# Designing a minibinder against a DUF1850 domain-containing protein

Target, a DUF1850 domain-containing protein from Halobacteria: MRRRRVLSAIAGGLVLSPLAATDVTALRLADPQSGETLGVERVSTGDRFAIHYVHSFDKTPIHEVYEVRDEGIVQIREEFEYHAIGLEYTEGNQTREDGFTVLHMERELGSFTIRVAKYTDQSLVIDGESRPLSAYTEEWEPVRFSVERVSYLRYLEWRLQTL

Starting minibinder: SSEEAREILRRVEELGGREARDFFRRNPDIAGGIEQLLELFEIEDVEDLRVAVRRDRSGEVIILVTFRHRGKRYLFIVTPDQVRLFELRR

Modelled complex:
């Protein structure tokens, strides 16, 4: 863990600034045991993120798509080529998009927790960027996802902790 | 507590039958992962525990566990590679 002294001095100055109290909505990845922030992304209502991984059996991609809402997170779809995981919505809204079958859903969440897979690395995809969950913690350690509304100072503190 | 987490997992195996018991026997790290999450979130006296054993189109076993605890609904989605715990709003 490396921290810049310049950022610490700036953070100290920002504590005294009215702009530091401005609310920010953030997607937070945390260690649910310690409460330590493992990653943070600034988001807005309506923004989407996904968890991408590979089906363990046939090695085809699976995309779990989530949307930020005022009250938390909603899982809105699961995309797969041949096989869905965990959700057998054969009666639900299925469409075909770009070679994928898409199960449409509205699973309203306060949060969700993933243990990082030992043999199939999973990635957080947001704003067109992909980062493996193993970059945030060790394999099999849990990662909790939540959407939180915090001060700008708190958001910057989390960003500093996760550099 | 770890004792309570193990008891919940026993109830899951009972409700899921042979397929669930065989799954957790073959995947003890997954069973441990569920127990750890139950402990971590202090989930103990669960209500309305339900278990579904599903197979995806490839034939892989997927275990769904839902229950209520202290007014919240929870959903585990469990495969040989991962554990998902959803804290549901509705």
């Amino acid at each position: 863990m490396r921290r810049r002294r310049v950022l610490s001095a700036i953070a100290g100055g920002l504590v005294l600034s009215p702009l530091a109290a401005t609310d920010v909505t953030a997607l937070r990845l945390a260690d649910p045991q310690s409460g330590e922030t493992l990653g943070v992304e600034r988001v807005s209502t309506g923004d989407r993120f996904a968890i991408h991984y590979v089906h363990s059996f046939d090695k085809t991609p699976i995309h779990e798509v989530y949307e930020v809402r005022d009250e938390g997170i909603v899982q809105i779809r699961e995309e797969f080529e041949y096989h869905a995981i965990g959700l057998e919505y054969t009666e639900g809204n299925q469409t075909r998009e770009d070679g994928f079958t898409v199960l449409h859903m509205e699973r309203e969440l306060g949060s969700f927790t993933i243990r990082v897979a030992k043999y199939t690395d999973q990635s957080l995809v947001i704003d067109g960027e992909s980062r493996p969950l193993s970059a945030y913690t060790e394999e099999w350690e849990p990662v909790r996802f939540s959407v939180e509304r915090v001060s700008y100072l708190r958001y910057l503190e989390w960003r500093l902790q996760t550099l | 507590s770890s004792e309570e987490a193990r008891e919940i997992l026993r109830r899951v195996e009972e409700l899921g039958g042979r397929e669930a018991r065989d799954f957790f026997r073959r995947n003890p790290d997954i069973a441990g992962g569920i127990e750890q999450l139950l402990e971590l979130f202090e989930i103990e006296d669960v209500e309305d525990l339900r278990v579904a054993v599903r197979r995806d189109r490839s034939g892989e076993v997927i275990i769904l566990v839902t229950f209520r605890h202290r007014g919240k609904r929870y959903l585990f989605i469990v495969t040989p590679d991962q554990v998902r715990l959803f804290e549901l709003r509705r």

All structures and binding outcomes here are computed predictions, not measurements.

## The pairing strand and a nearby loop

What does V83→A/L88→F do to binder strand 4, which pairs with a target strand?

Prediction: This candidate is predicted to be harmless, so the starting design remains the incumbent, the one to beat. Binder A83 keeps its backbone hydrogen bond with target R115 but loses valine's packing there. Binder F88 still lies against target R107 and also reaches L109. Loss and gain may cancel.

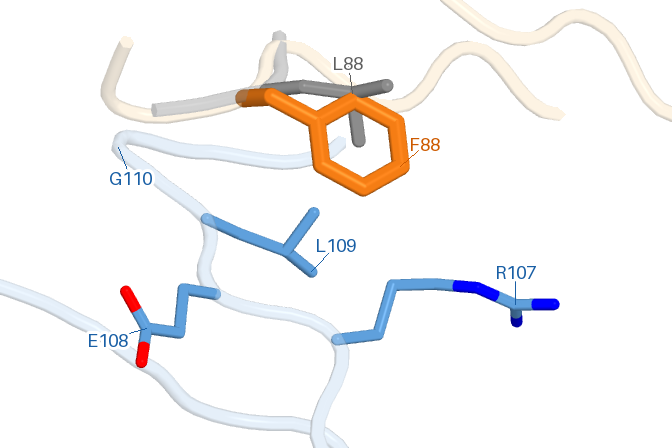
Binder L88→F, with the old side chain gray, the new one orange, and target R107, E108, L109 and G110 blue. In every panel, a dashed line is a polar contact in that particular model; the discussion ignores those that don't recur across predictions.

What if a binder loop and strand 4 each take an asparagine, in S58→N/E87→N?

Prediction: The pair is predicted to be harmful and is dropped. Binder N87 keeps the backbone pairing but loses glutamate's salt bridge to target R144 and a hydrogen bond to S111. Binder N58 stays against target F57 but leaves H83. Either substitution could be responsible.

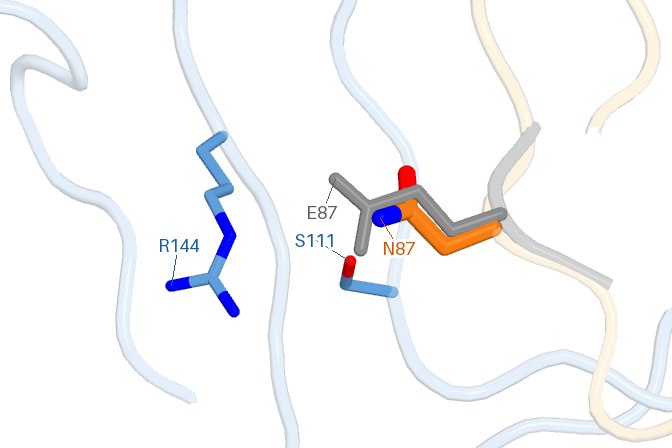
Binder E87→N beside target S111 and R144.

## The binder's sheet and helix 3

How does R54→K/R55→E fare on binder strand 1?

Prediction: It is predicted to be damaging, and the incumbent stands. Neither arginine has a lasting contact with the target. Binder K54 only grazes target G86 and E88, and binder E55 finds no partner, so these contacts do not explain the decline.

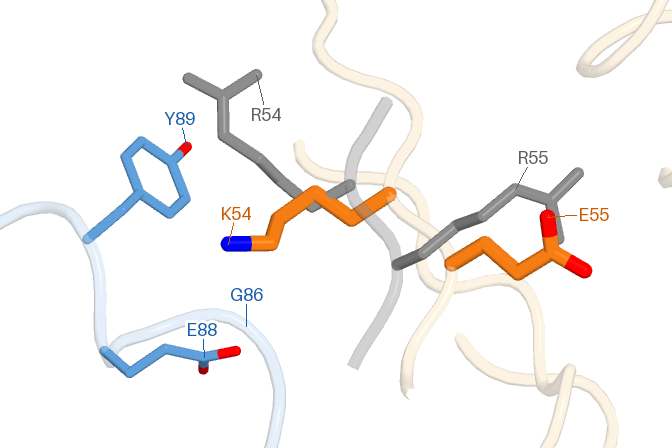
Binder R54→K/R55→E near target G86, E88 and Y89.

What comes of exchanging hydrophobic side chains with I30→M/L85→I?

Prediction: The exchange is predicted to be very harmful and is discarded. Binder M30 rests on target W140 as isoleucine does, while binder I85 keeps its backbone bond to target T113 and adds packing there. Elsewhere, binder F41 leaves target P32, and binder S58 loses its hydrogen bond to target H83. So large a decline has no clear cause in these contacts.

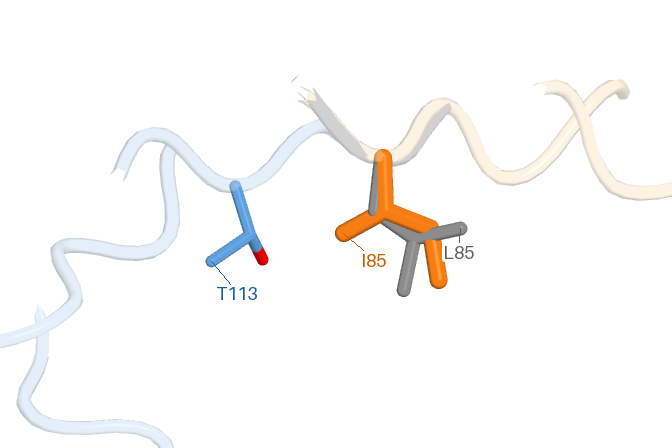
Binder L85→I beside target T113.

And what about R54→N alone?

Prediction: This substitution is predicted to be harmful, so arginine stays. Neither side chain holds a consistent contact with the target. Binder position 54 appears to matter, but the contacts do not show why.

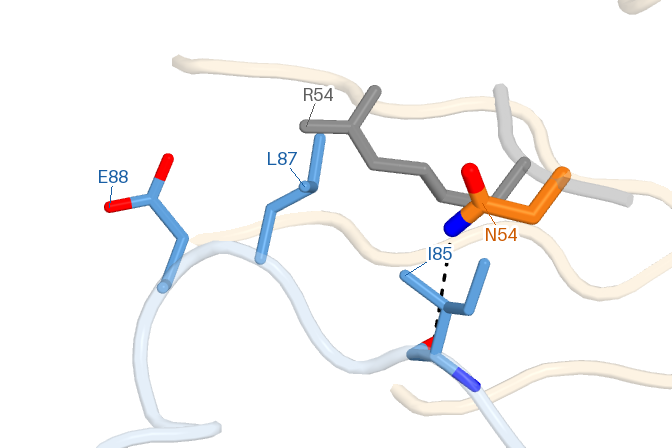
Binder R54→N near target I85, L87 and E88.

What happens when G33→D/I62→Y puts an acid on binder helix 3 and a ring on strand 2?

Prediction: The candidate is predicted to be severely damaging and is set aside. Binder D33 forms a salt bridge with target R115, which glycine only brushes, yet binder V83 loses its backbone bond to that same residue. Binder position 62 moves its packing from target I85 to G86, and the helix loses contact at target W140 and P142. These disturbances may outweigh the new charge pair.

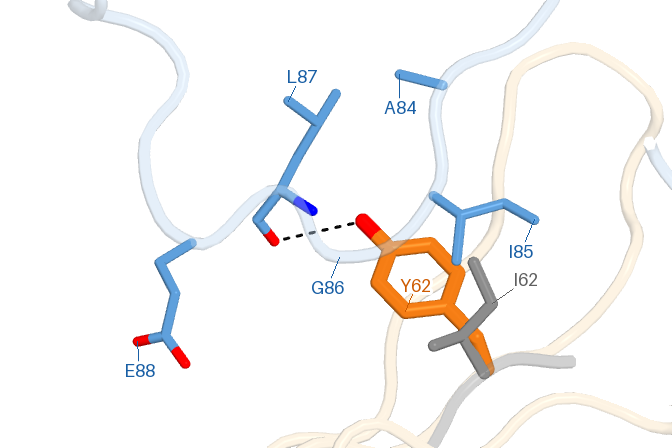
Binder I62→Y beside the target stretch from A84 to E88.

Does shortening a strand 2 side chain with L64→A matter?

Prediction: It is predicted to be tolerated, without displacing the incumbent. Binder L64 merely skims target G86, whereas alanine settles against target L87. The leucine's bulk seems to contribute little.

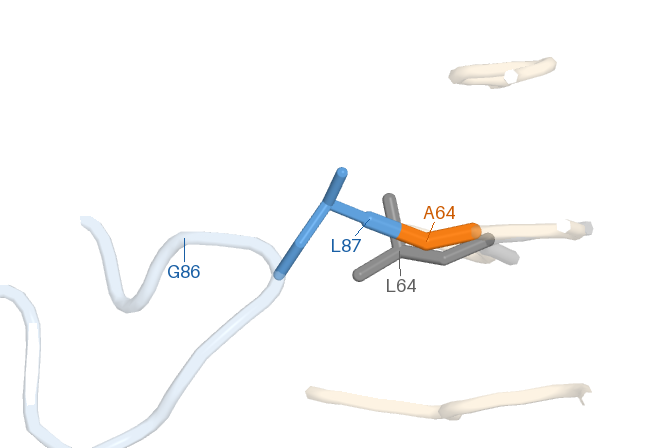
Binder L64→A with target G86 and L87.

What follows from reversing a charge on strand 4 with R84→E?

Prediction: The reversal is predicted to be highly damaging and is rejected. Binder R84 forms a salt bridge with target E64, lies against I114 and hydrogen-bonds to Q122. Glutamate gives these up and puts a negative charge near target E64, and the binder shifts position. Attraction turned to repulsion is the likely cause.

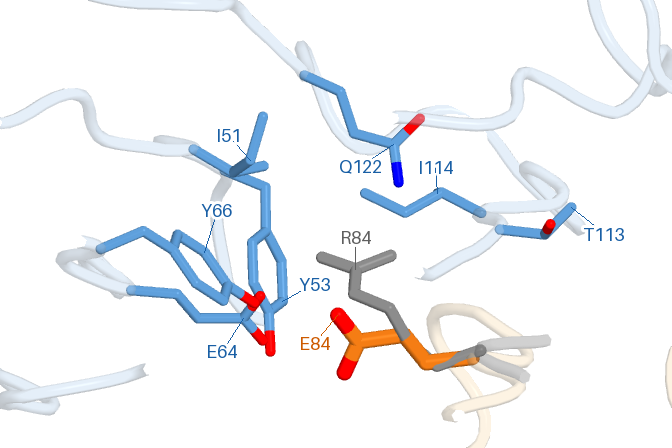
Binder R84→E among target Y53, E64, Y66, I114 and Q122.

How does binder strand 3 respond to the polar substitution I77→Q?

Prediction: The change is predicted to be harmless, though it is not adopted. Isoleucine's packing against target G86 gives way to a hydrogen bond with target R107, apparently an even trade.

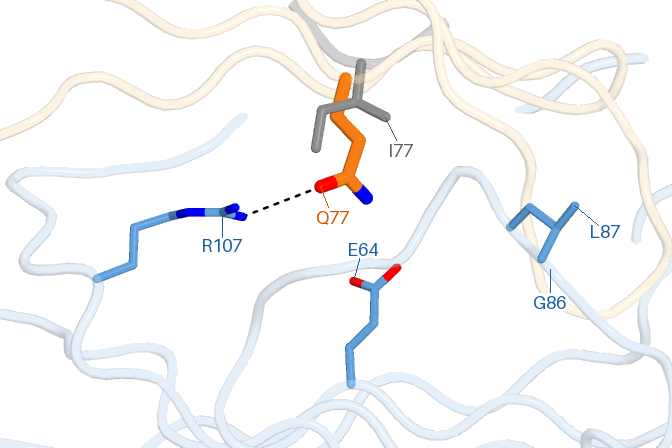
Binder I77→Q with target E64, G86, L87 and R107.

What do larger, aromatic side chains bring in L75→F/F86→W?

Prediction: Together they are predicted to be harmful, and neither is kept. Binder W86 retains phenylalanine's contacts with target R107, L109 and F112 and adds Q75. Binder F75, however, loses leucine's packing against target R107 and scarcely reaches Y89. Packing against target R115 also thins, so the added bulk may unsettle the fit.

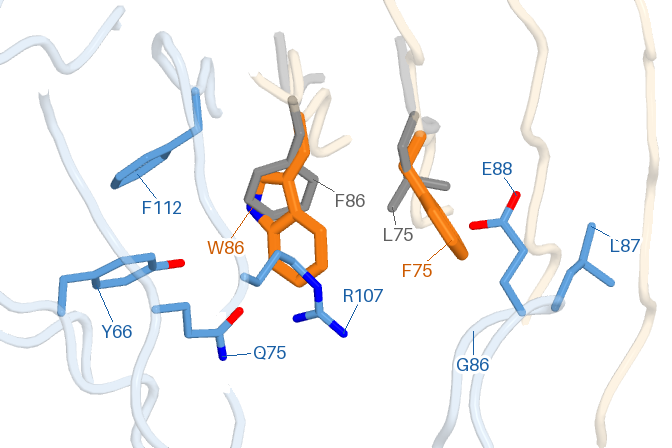
Binder L75→F/F86→W among target Y66, Q75, R107 and F112.

What is the effect of R55→K, which keeps the positive charge?

Prediction: Lysine is predicted to be tolerated, and the incumbent is unchanged. Binder R55 has no regular partner, and K55 only brushes target Y89, so little appears to be at stake.

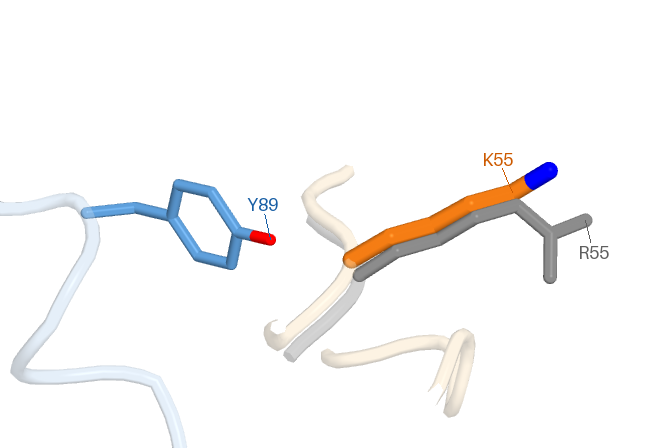
Binder R55→K near target Y89.

What if strand 2 takes an amide side chain, with L64→Q?

Prediction: This is predicted to be helpful, and the candidate becomes the incumbent. Where leucine hardly meets target G86, binder Q64 hydrogen-bonds to the backbone of target L87. Since alanine here makes no difference, the gain probably comes from that bond and not from removing leucine. Binder R54 also comes to rest against target Y89.

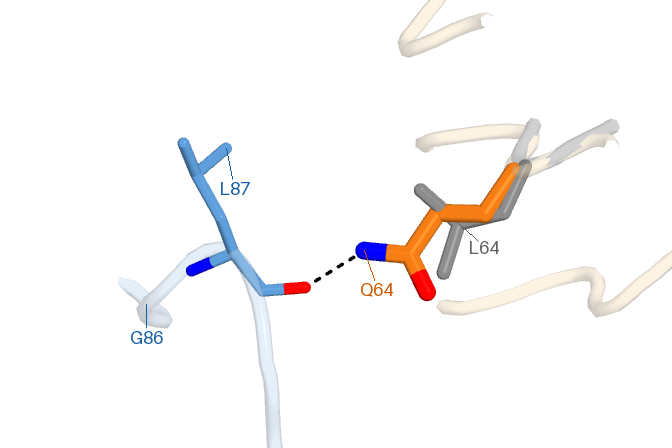
Binder L64→Q with target G86 and L87.

## The binder's loops and adjoining strands

With Q64 in place, what does P80→I do to the turn before strand 4?

Prediction: It is predicted to be harmless and is not carried forward. Proline lightly touches target A117, and isoleucine is just as tentative with target S56 and A117. Neither appears to support much of the interface.

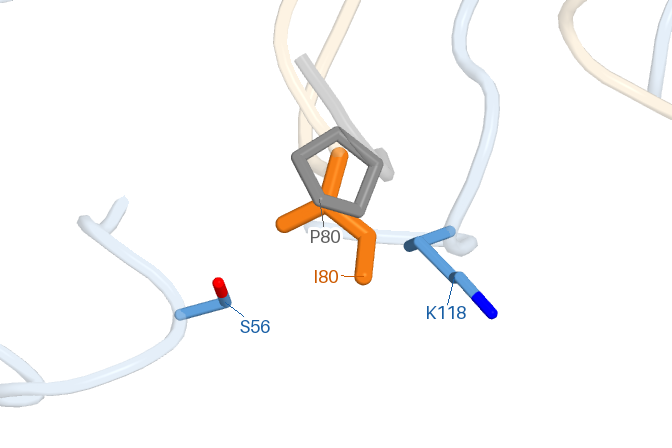
Binder P80→I near target S56 and K118.

How does an aromatic ring fare on strand 1, in R54→F?

Prediction: The ring is predicted to be very damaging, so the incumbent holds. Arginine's packing against target Y89 is replaced by packing against target T90, which hardly accounts for the size of the drop. With lysine and asparagine also unfavorable, something particular to arginine, perhaps its reach or its flat guanidinium group, seems preferred.

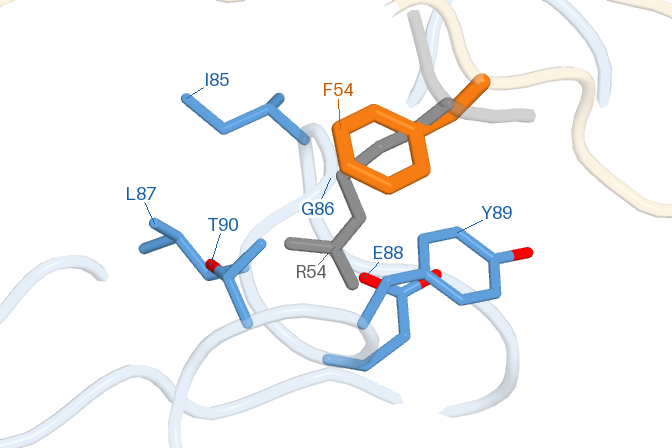
Binder R54→F beside the target stretch from I85 to T90.

What results when R57→H/Q82→A alters a loop and trims strand 4?

Prediction: The pair is predicted to be advantageous, and both substitutions join Q64 in a new incumbent. Binder R57 lies against target Y82 and bonds to its backbone; histidine instead nestles against target H55 and F80 and hydrogen-bonds to D58. Binder A82 surrenders glutamine's hydrogen bonds to target Y53 and Q122, while binder D29 gains a salt bridge to target R115 and contacts with K118. A compact polar ring may suit the loop's site, and alanine may let the binder resettle, but the credit cannot be divided.

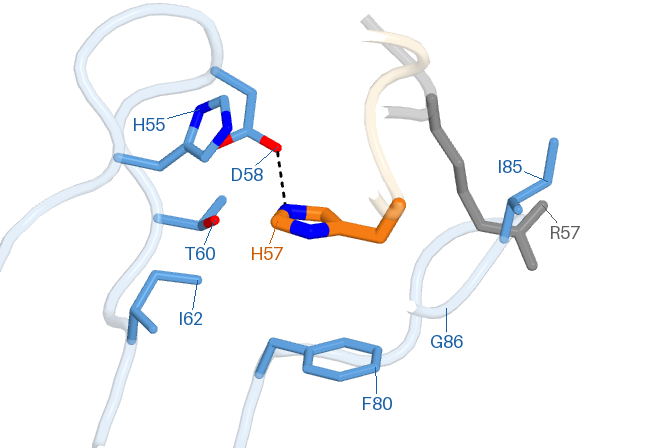
Binder R57→H among target H55, D58, I62 and F80.

What about aromatic substitutions in that loop and the tail, H57→W/R89→Y?

Prediction: They are predicted to be tolerated, leaving the incumbent in place. Binder W57 keeps histidine's partners and adds target I62. Binder Y89 loses the salt bridges to target E71 and E108 but retains the backbone bond with E108 and packing against E108 and L109. The effects may be small or may offset each other.

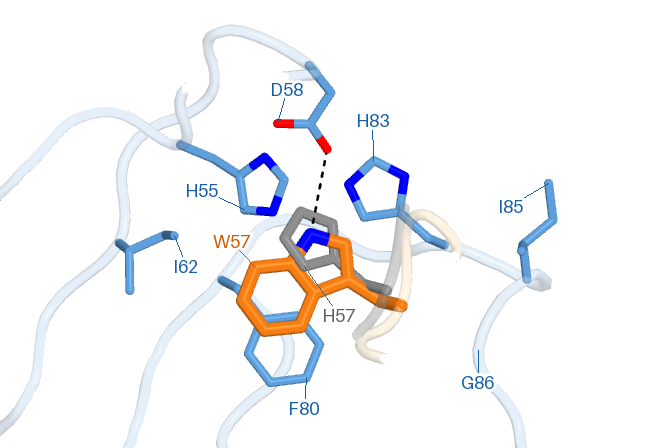
Binder H57→W among target H55, D58, I62 and F80.

## Along the pairing strand and its flanks

How does L40→A/R89→I play out in the binder's helix and tail?

Prediction: This candidate is predicted to be harmless but is not retained. Binder A40 still meets target Q33. Binder I89 lies against target E108 and L109 without arginine's salt bridges or backbone bond. Those links appear dispensable, perhaps because water competes for polar groups near a chain end.

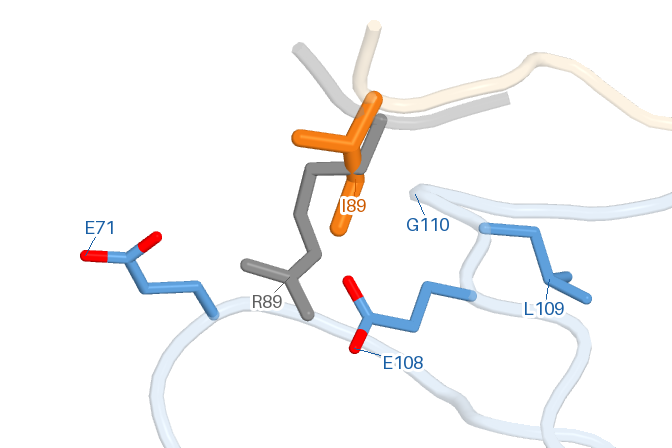
Binder R89→I with target E71, E108, L109 and G110.

What happens when one strand 4 residue grows and its neighbor shrinks, in V83→Y/R84→S?

Prediction: The combination is predicted to be severely harmful and is dropped. Binder Y83 keeps the backbone pairing, adds a hydrogen bond to target R115 and leans on R115 and A117. Binder S84 loses arginine's bonds to target E64 and Q122, and binder D29 lets go of target R115 and K118. Given R84→E, the missing arginine is the likelier cause, though tyrosine may contribute.

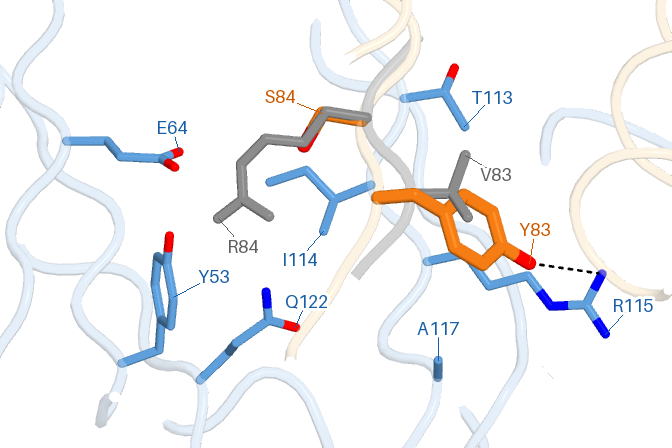
Binder V83→Y/R84→S with target E64, I114, R115, A117 and Q122.

## The whole interface

The best design carries R57→H/L64→Q/Q82→A and is predicted to be far better than the start, with a confidently modelled interface.

Its sequence: SSEEAREILRRVEELGGREARDFFRRNPDIAGGIEQLLELFEIEDVEDLRVAVRRDHSGEVIIQVTFRHRGKRYLFIVTPDAVRLFELRR

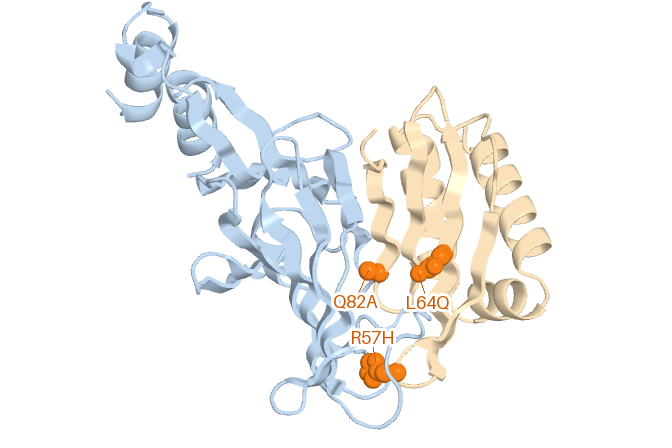
The final complex, with the target pale blue, the binder pale orange and the side chains that differ from the start as orange spheres.

So what does this target want? The predictions favor a binder strand that pairs with target G110 to R115 through the backbones of binder positions 83, 85 and 87. On that strand they favor arginine at 84, facing target E64. The best model also keeps binder F86 against target L109 and F112, binder E87 opposite target R144, and a helix whose L37 and F41 provide hydrophobic packing alongside.

Away from that strand, the predictions favor arginine at binder position 54 and a polar side chain at 64 that can reach the backbone of target L87. They also favor a hydrogen-bonding ring at binder position 57, against target H55, D58 and F80, in combination with alanine at binder position 82. Binder positions 40, 77, 80 and 89 appear permissive for the substitutions tried.

The predictions argue against an acid at binder position 84 and against replacing binder R54. They also disfavor S58→N/E87→N and L75→F/F86→W, and more strongly I30→M/L85→I, G33→D/I62→Y and V83→Y/R84→S, each judged only as a pair. Several of these add contacts, so a new contact is best weighed against the ones it displaces.